Biochemist: The target is a TF-B3 domain-containing protein from Oryza, possibly just one domain of it: MNETFMKQDRVYFSKEFSVNHLKPLMDDATVQIQVQALEGPSTNMILHRSTDHCCNLKKGWADFAVNNNIKLQTVCILHFYKTSHLGATIDIF

The starting minibinder is: DPPFTKIRIFIMAGGKNIQMPIDEKFLEKLKKNKEKVVDAVRILFDGGSLDSEKYEKVKEKYKDNPDLIFFAEEVFEAMKEVLKNQ

Structure prediction before any mutation:
Amino acid sequence: MNETFMKQDRVYFSKEFSVNHLKPLMDDATVQIQVQALEGPSTNMILHRSTDHCCNLKKGWADFAVNNNIKLQTVCILHFYKTSHLGATIDIF
Amino acid sequence: DPPFTKIRIFIMAGGKNIQMPIDEKFLEKLKKNKEKVVDAVRILFDGGSLDSEKYEKVKEKYKDNPDLIFFAEEVFEAMKEVLKNQ
Repeated sequence: MNETFMKQDRVYFSKEFSVNHLKPLMDDATVQIQVQALEGPSTNMILHRSTDHCCNLKKGWADFAVNNNIKLQTVCILHFYKTSHLGATIDIF
Repeated sequence: DPPFTKIRIFIMAGGKNIQMPIDEKFLEKLKKNKEKVVDAVRILFDGGSLDSEKYEKVKEKYKDNPDLIFFAEEVFEAMKEVLKNQ
């Protein structure tokens, strides 16, 4: 198995965060989410809640990370929100 | 449209993230200190590795800034968890 950083293709969230903070925003176990950095256009990804109730953000994360120079040492702060759509803004440090 | 106040988290590339609800005031403090935040992260990951010596360097350099120390501690603990699973 490739245990190196595979250009991480998804972000995993803990059960506690998923249940308390993501599930209330999700109409289904799998939903489209629009993700945007402060200065960029939105990128469509998938937020998926597994049967163990842990969510993950996928289908575009690796490309988004490359395009925004997100590396192992980069810190990102995501702010999840729901309006007419499910979205997240990312502050990149 | 109704406001949807939402939870913020830290995400570290290459592993699991820190799940910490922070308020907008703390996020604004980090954004106002962006250069210091970047510097603290650079010190923590100096030489491509993470250890307690680097964390102590950050605490000493920013000892008068408790918000940066709190942030650096959370980053350090989150990365220890990532490295532990390698």

Structural biologist: However plausible they seem, the structures and binding effects here are computed, not measured.

Biochemist: What does Lys6→Tyr + Phe71→Gln do to the binder?

Structural biologist: The modelled interaction gets weaker. Lys6, on the first strand, only grazes target His79 and Phe80, while Phe71, on the third helix, rests against target Val75. The mutant cannot be placed reliably, so neither replacement can be singled out.

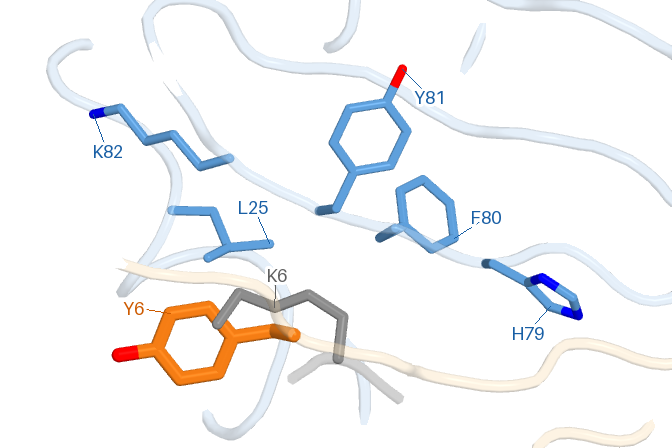
Lys6→Tyr near target His79, Phe80 and Tyr81, with the old side chain gray, the new one orange and target residues blue. Here and below, any dashes link polar atoms that lie close in one sampled model; only those that persist from model to model count as bonds in the text.

Biochemist: And Lys6→Ala + Phe10→Met?

Structural biologist: The predicted interaction gets much stronger, making this the best design so far. The binder shifts: Ala6 meets target Phe17 and His21, and residue 10, also on the first strand, trades target Ile77 for Val11 and Leu78. Binder residues 6, 8 and 10 form backbone hydrogen bonds with target Phe80, Leu78 and Cys76, respectively, and binder Arg8 gains a salt bridge to target Glu16. Together, the replacements seem to favor a new strand alignment.

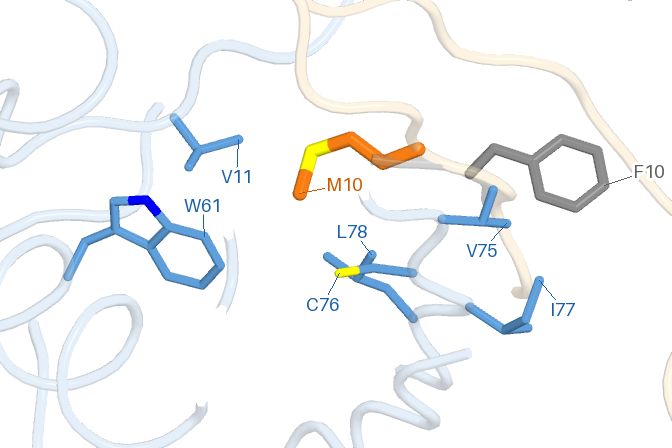
Phe10→Met with target Val11, Trp61, Cys76 and Leu78.

Biochemist: Building on that, Pro3→Arg + Val41→Leu?

Structural biologist: That weakens the modelled interaction. Loop residue Pro3 brushes target Tyr81 and Lys82, whereas arginine finds no lasting partner. On the first helix, Leu41 keeps target Val75 but loses Gln73. The binder also moves, breaking Arg8's salt bridge; either replacement could be responsible.

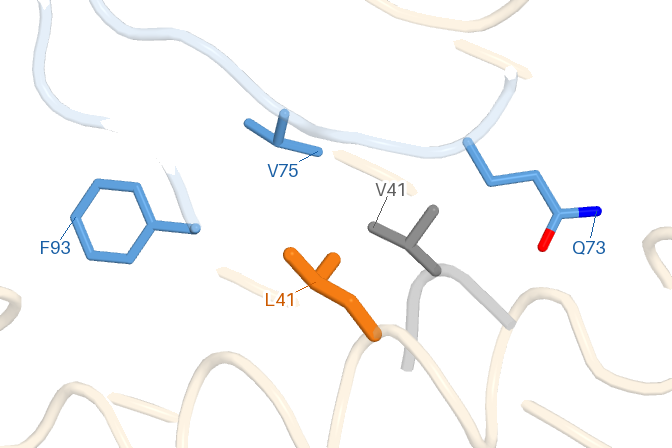
Val41→Leu beside target Gln73, Val75 and Phe93.

Biochemist: How about Ala6→Leu + Met12→Gln?

Structural biologist: The computed interaction is weaker. Leu6 retains target His21 but loses Phe17 and the backbone bond to Phe80. On the same strand, Met12 nestles among target Trp61, Ile70, Lys71, Leu72 and Thr74; glutamine touches Phe5 instead, keeping the backbone bond to Gln73. This mutant alone cannot separate the two effects.

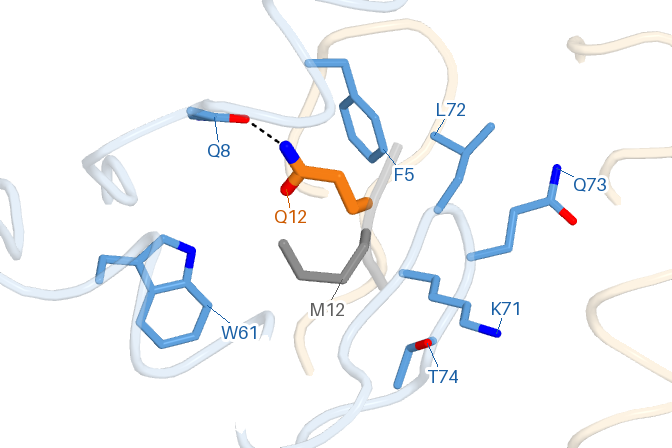
Met12→Gln among target Phe5, Trp61, Leu72 and Gln73.

Biochemist: What happens with Phe4→Trp?

Structural biologist: The modelled interaction becomes far weaker. Both rings, in the loop before the first strand, lie against target His79 and Tyr81. But the binder shifts, and Met10 loses its backbone bond to target Cys76. The larger ring may disturb the strand pairing.

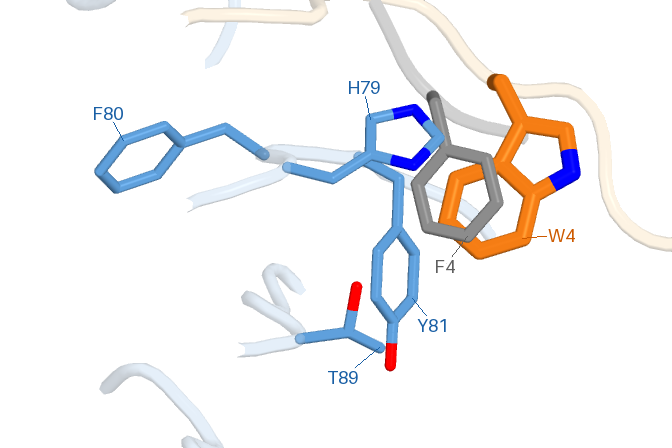
Phe4→Trp next to target His79 and Tyr81.

Biochemist: And Gln19→His?

Structural biologist: It greatly weakens the predicted interaction. From the second strand, Gln19 hydrogen-bonds to the backbone of target Tyr12 and touches Phe13. Histidine contacts Phe17 instead, and binder Ala6 loses its backbone bond. The shorter, stiffer side chain probably cannot reproduce glutamine's bonding geometry.

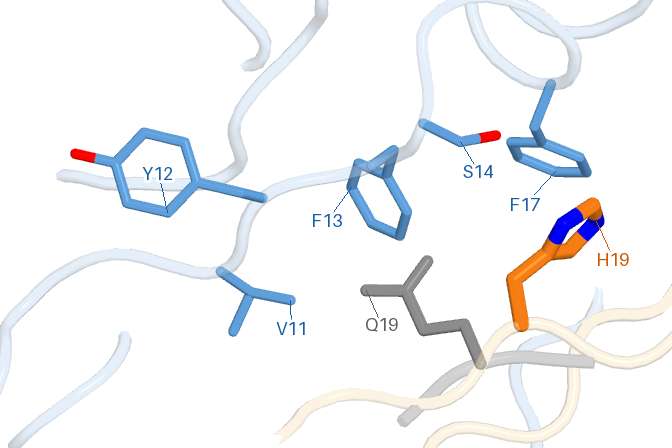
Gln19→His near target Tyr12, Phe13 and Phe17.

Biochemist: What about Ile11→Val?

Structural biologist: The computed interaction gets much weaker. Ile11, on the first strand, leans against target Gln73, and with valine no dependable arrangement emerges. That contact hardly explains so large an effect from one methyl group.

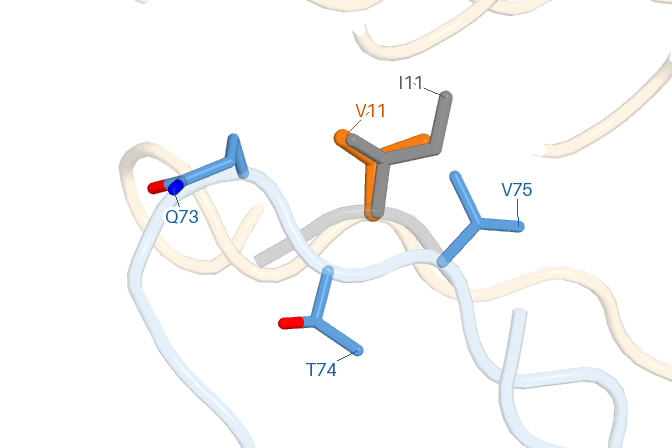
Ile11→Val beside target Gln73, Thr74 and Val75.

Biochemist: How does Phe4→Met fare?

Structural biologist: The modelled interaction weakens. Methionine gives up the ring's contacts with target His79 and Tyr81 and only skims Phe80. Taken with tryptophan, this suggests a preference for an aromatic ring of modest size.

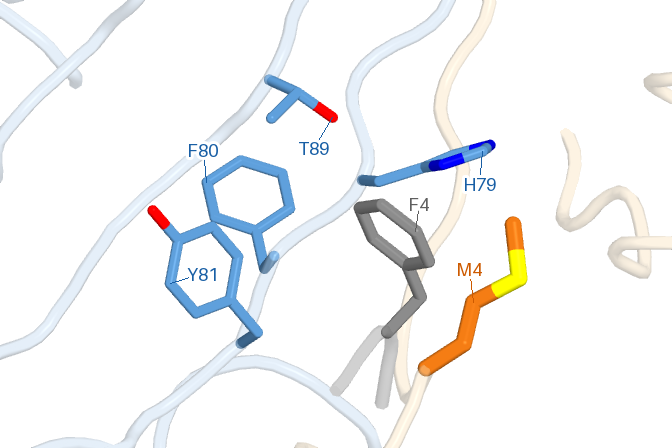
Phe4→Met near target His79, Phe80 and Tyr81.

Biochemist: And the reversion Met10→Phe?

Structural biologist: We get a weaker predicted interaction. Phenylalanine keeps target Leu78 and the backbone bond to Cys76 but misses Val11. Methionine therefore contributes in its own right, perhaps because a flexible chain fits this hydrophobic patch better than a rigid ring.

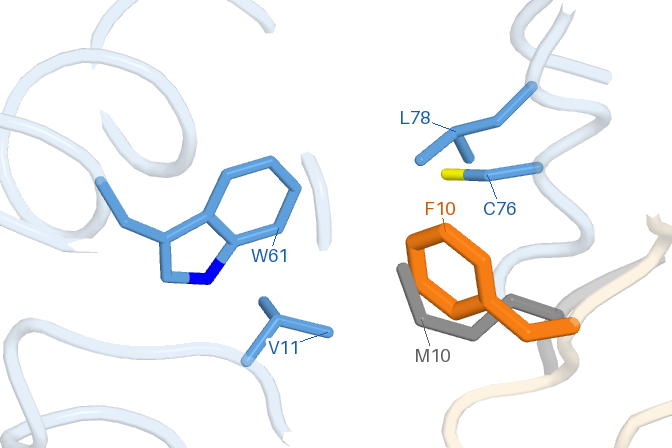
Met10→Phe among target Val11, Trp61, Cys76 and Leu78.

Biochemist: What comes of Ile11→Gln + Arg42→Thr?

Structural biologist: A far weaker modelled interaction. Ile11 rests on target Gln73, which Arg42, on the first helix, scarcely reaches. The mutant's placement is uncertain. The valine result makes position 11 a suspect, but threonine's part is unknown.

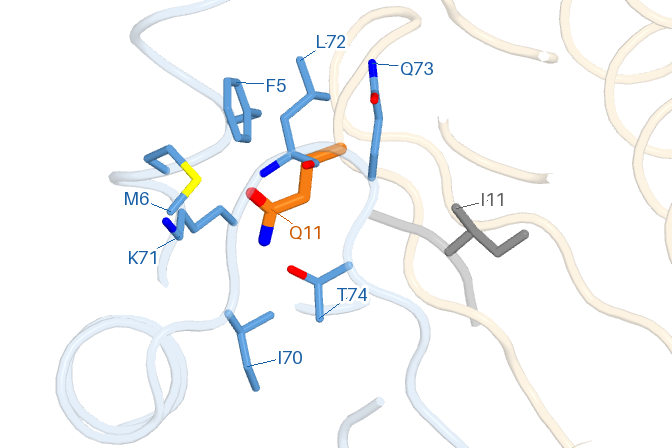
Ile11→Gln, laid onto the earlier design's pose, near target Leu72, Gln73 and Thr74.

Biochemist: And Met10→Pro?

Structural biologist: The predicted interaction weakens sharply, with no trustworthy complex to inspect. Proline lacks a backbone amide hydrogen and distorts strands, so it probably spoils pairing with target Cys76, as well as methionine's contacts with Val11 and Leu78.

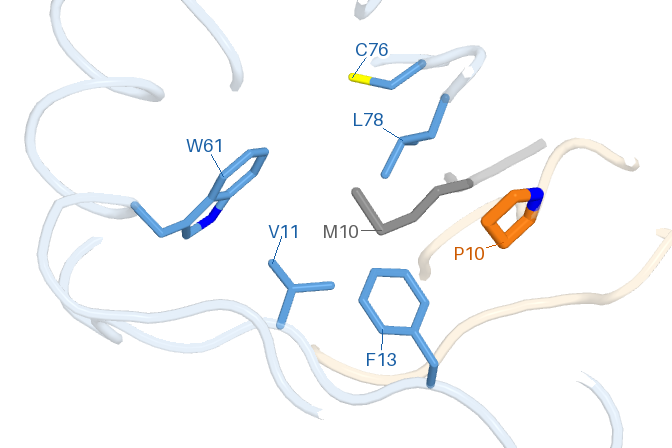
Met10→Pro, laid onto the earlier design's pose, with target Val11, Cys76 and Leu78.

Biochemist: On the first helix, Val38→Thr + Phe45→Trp?

Structural biologist: Together they make the computed interaction much weaker. Trp45 keeps phenylalanine's contact with target Gln73 and adds a hydrogen bond to its backbone. However, the more polar Thr38 nearly loses valine's contact with target Phe93, and binder Leu30 leaves that ring too. Poorer hydrophobic packing may outweigh the new bond, though neither replacement is isolated.

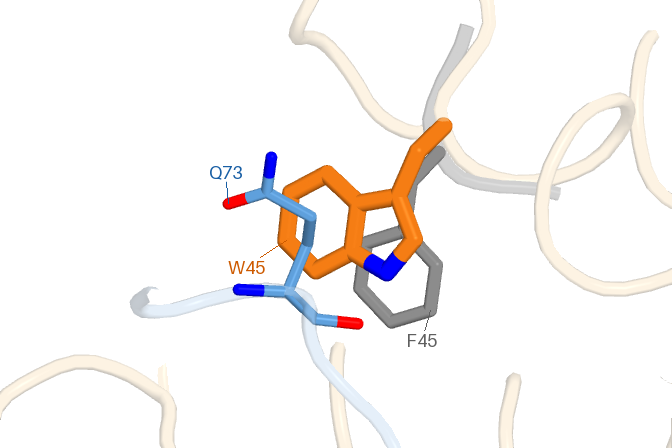
Phe45→Trp beside target Gln73, with the old binder laid onto the new pose.

Biochemist: What about Ile9→Val + Met10→Arg?

Structural biologist: The modelled interaction is far weaker, and the binder has no credible placement. Ile9 normally contacts target Ile77, and Met10 target Val11 and Leu78. Putting a charge into that greasy patch is probably costly, but shortening residue 9 could also matter.

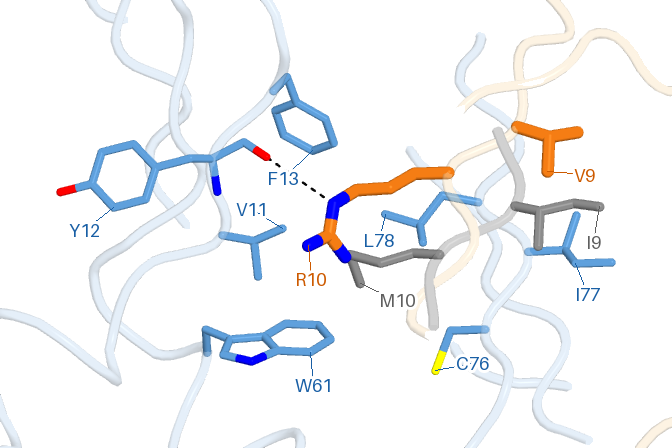
Ile9→Val + Met10→Arg with target Val11, Ile77 and Leu78.

Biochemist: And Lys31→Asp?

Structural biologist: That leaves the predicted interaction much weaker. Lys31, on the first helix, sits at the fringe of target Asp91 and Phe93. Aspartate brings a negative charge close to Asp91, so repulsion is the likely cause.

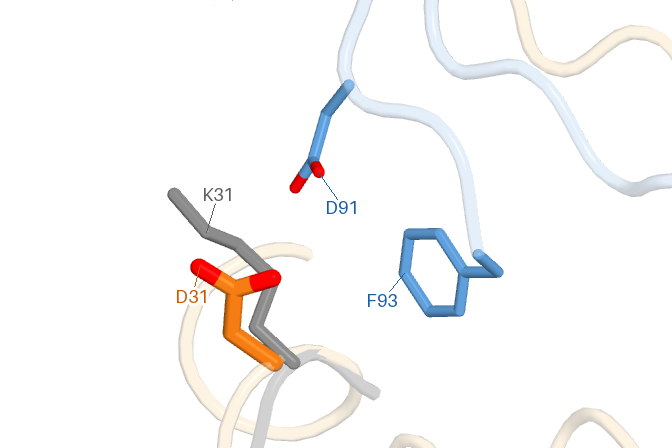
Lys31→Asp near target Asp91 and Phe93.

Biochemist: What does Val37→Ile do?

Structural biologist: The computed interaction gets weaker. Either side chain touches target Phe93 from the first helix, but binder Ile9 now loses target Ile77, and binder Met12 loses target Thr74. The extra bulk may nudge the strand out of place.

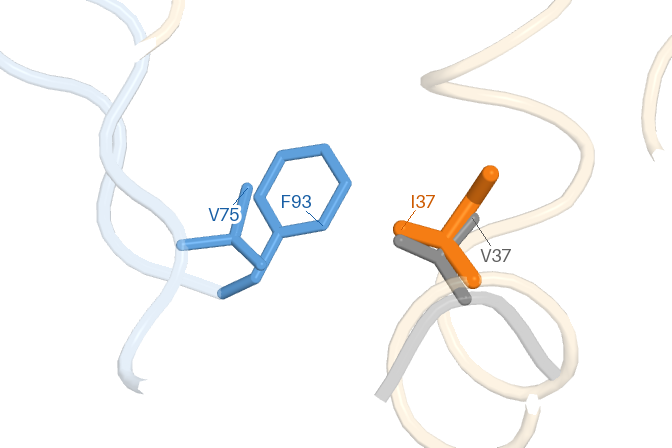
Val37→Ile beside target Val75 and Phe93.

Biochemist: And Met12→Gln by itself?

Structural biologist: The modelled interaction gets stronger, and this becomes the best design so far. Glutamine keeps the backbone bond to target Gln73 while shedding methionine's packing around Trp61 and Leu72, so the contacts don't explain the gain. It does implicate Leu6 in the earlier double mutant, perhaps as too bulky for close strand pairing.

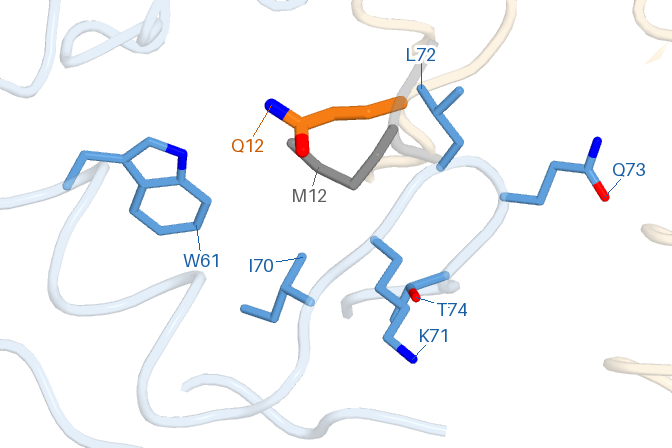
Met12→Gln among target Trp61, Leu72, Gln73 and Thr74.

Biochemist: With Gln12 kept, what about Arg8→Leu?

Structural biologist: The predicted interaction grows much stronger, so Leu8 is kept. This first-strand position loses its salt bridge to target Glu16, retains Phe17 and the backbone bond to Leu78, and gains Phe13. Binder Gln19 also adds a hydrogen bond to the backbone of target Ser14. Covering those aromatic rings with a nonpolar side chain appears to be worth more than the charge pair.

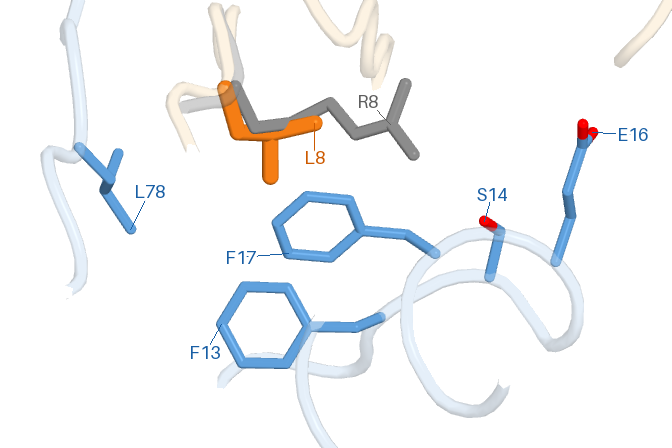
Arg8→Leu with target Phe13, Glu16, Phe17 and Leu78.

Biochemist: Which design is best overall?

Structural biologist: The one carrying Lys6→Ala + Arg8→Leu + Phe10→Met + Met12→Gln. Its modelled interaction is far stronger than the starting design's, and its interface is confidently predicted.

Its sequence is: DPPFTAILIMIQAGGKNIQMPIDEKFLEKLKKNKEKVVDAVRILFDGGSLDSEKYEKVKEKYKDNPDLIFFAEEVFEAMKEVLKNQ

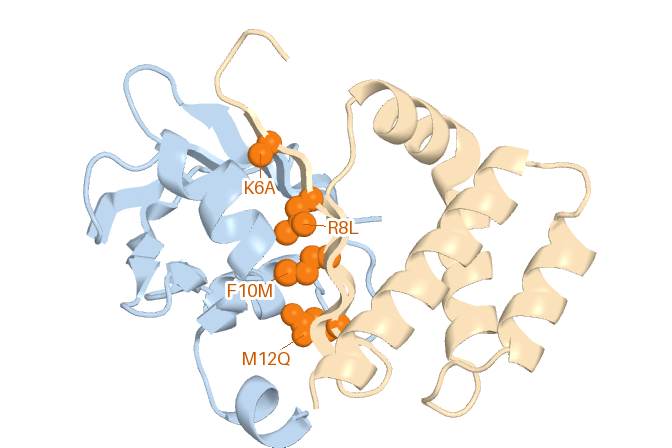
The final complex, target pale blue and binder pale orange, with side chains that differ from the start as orange spheres.

Biochemist: So what does this target want from a binder?

Structural biologist: The predictions favor a strand whose residues 4, 6, 8, 10 and 12 make backbone bonds to target Lys82, Phe80, Leu78, Cys76 and Gln73. Along the binder's strand they prefer phenylalanine at 4, small alanine at 6, leucine at 8 against target Phe13 and Phe17, flexible methionine at 10 against target Val11, Trp61 and Leu78, isoleucine at 11 and glutamine at 12.

Binder Gln19 supplies hydrogen bonds to the target backbone at Tyr12 and Ser14. The first helix covers target Val75 and Phe93 with nonpolar Leu30, Val37, Val38 and Val41, while its Lys34 pairs with target Asp91.

The predictions disfavor proline in the pairing strand, negative charge near target Asp91, extra bulk at binder positions 4 and 37, and probably bulk at 6 or charge at 10.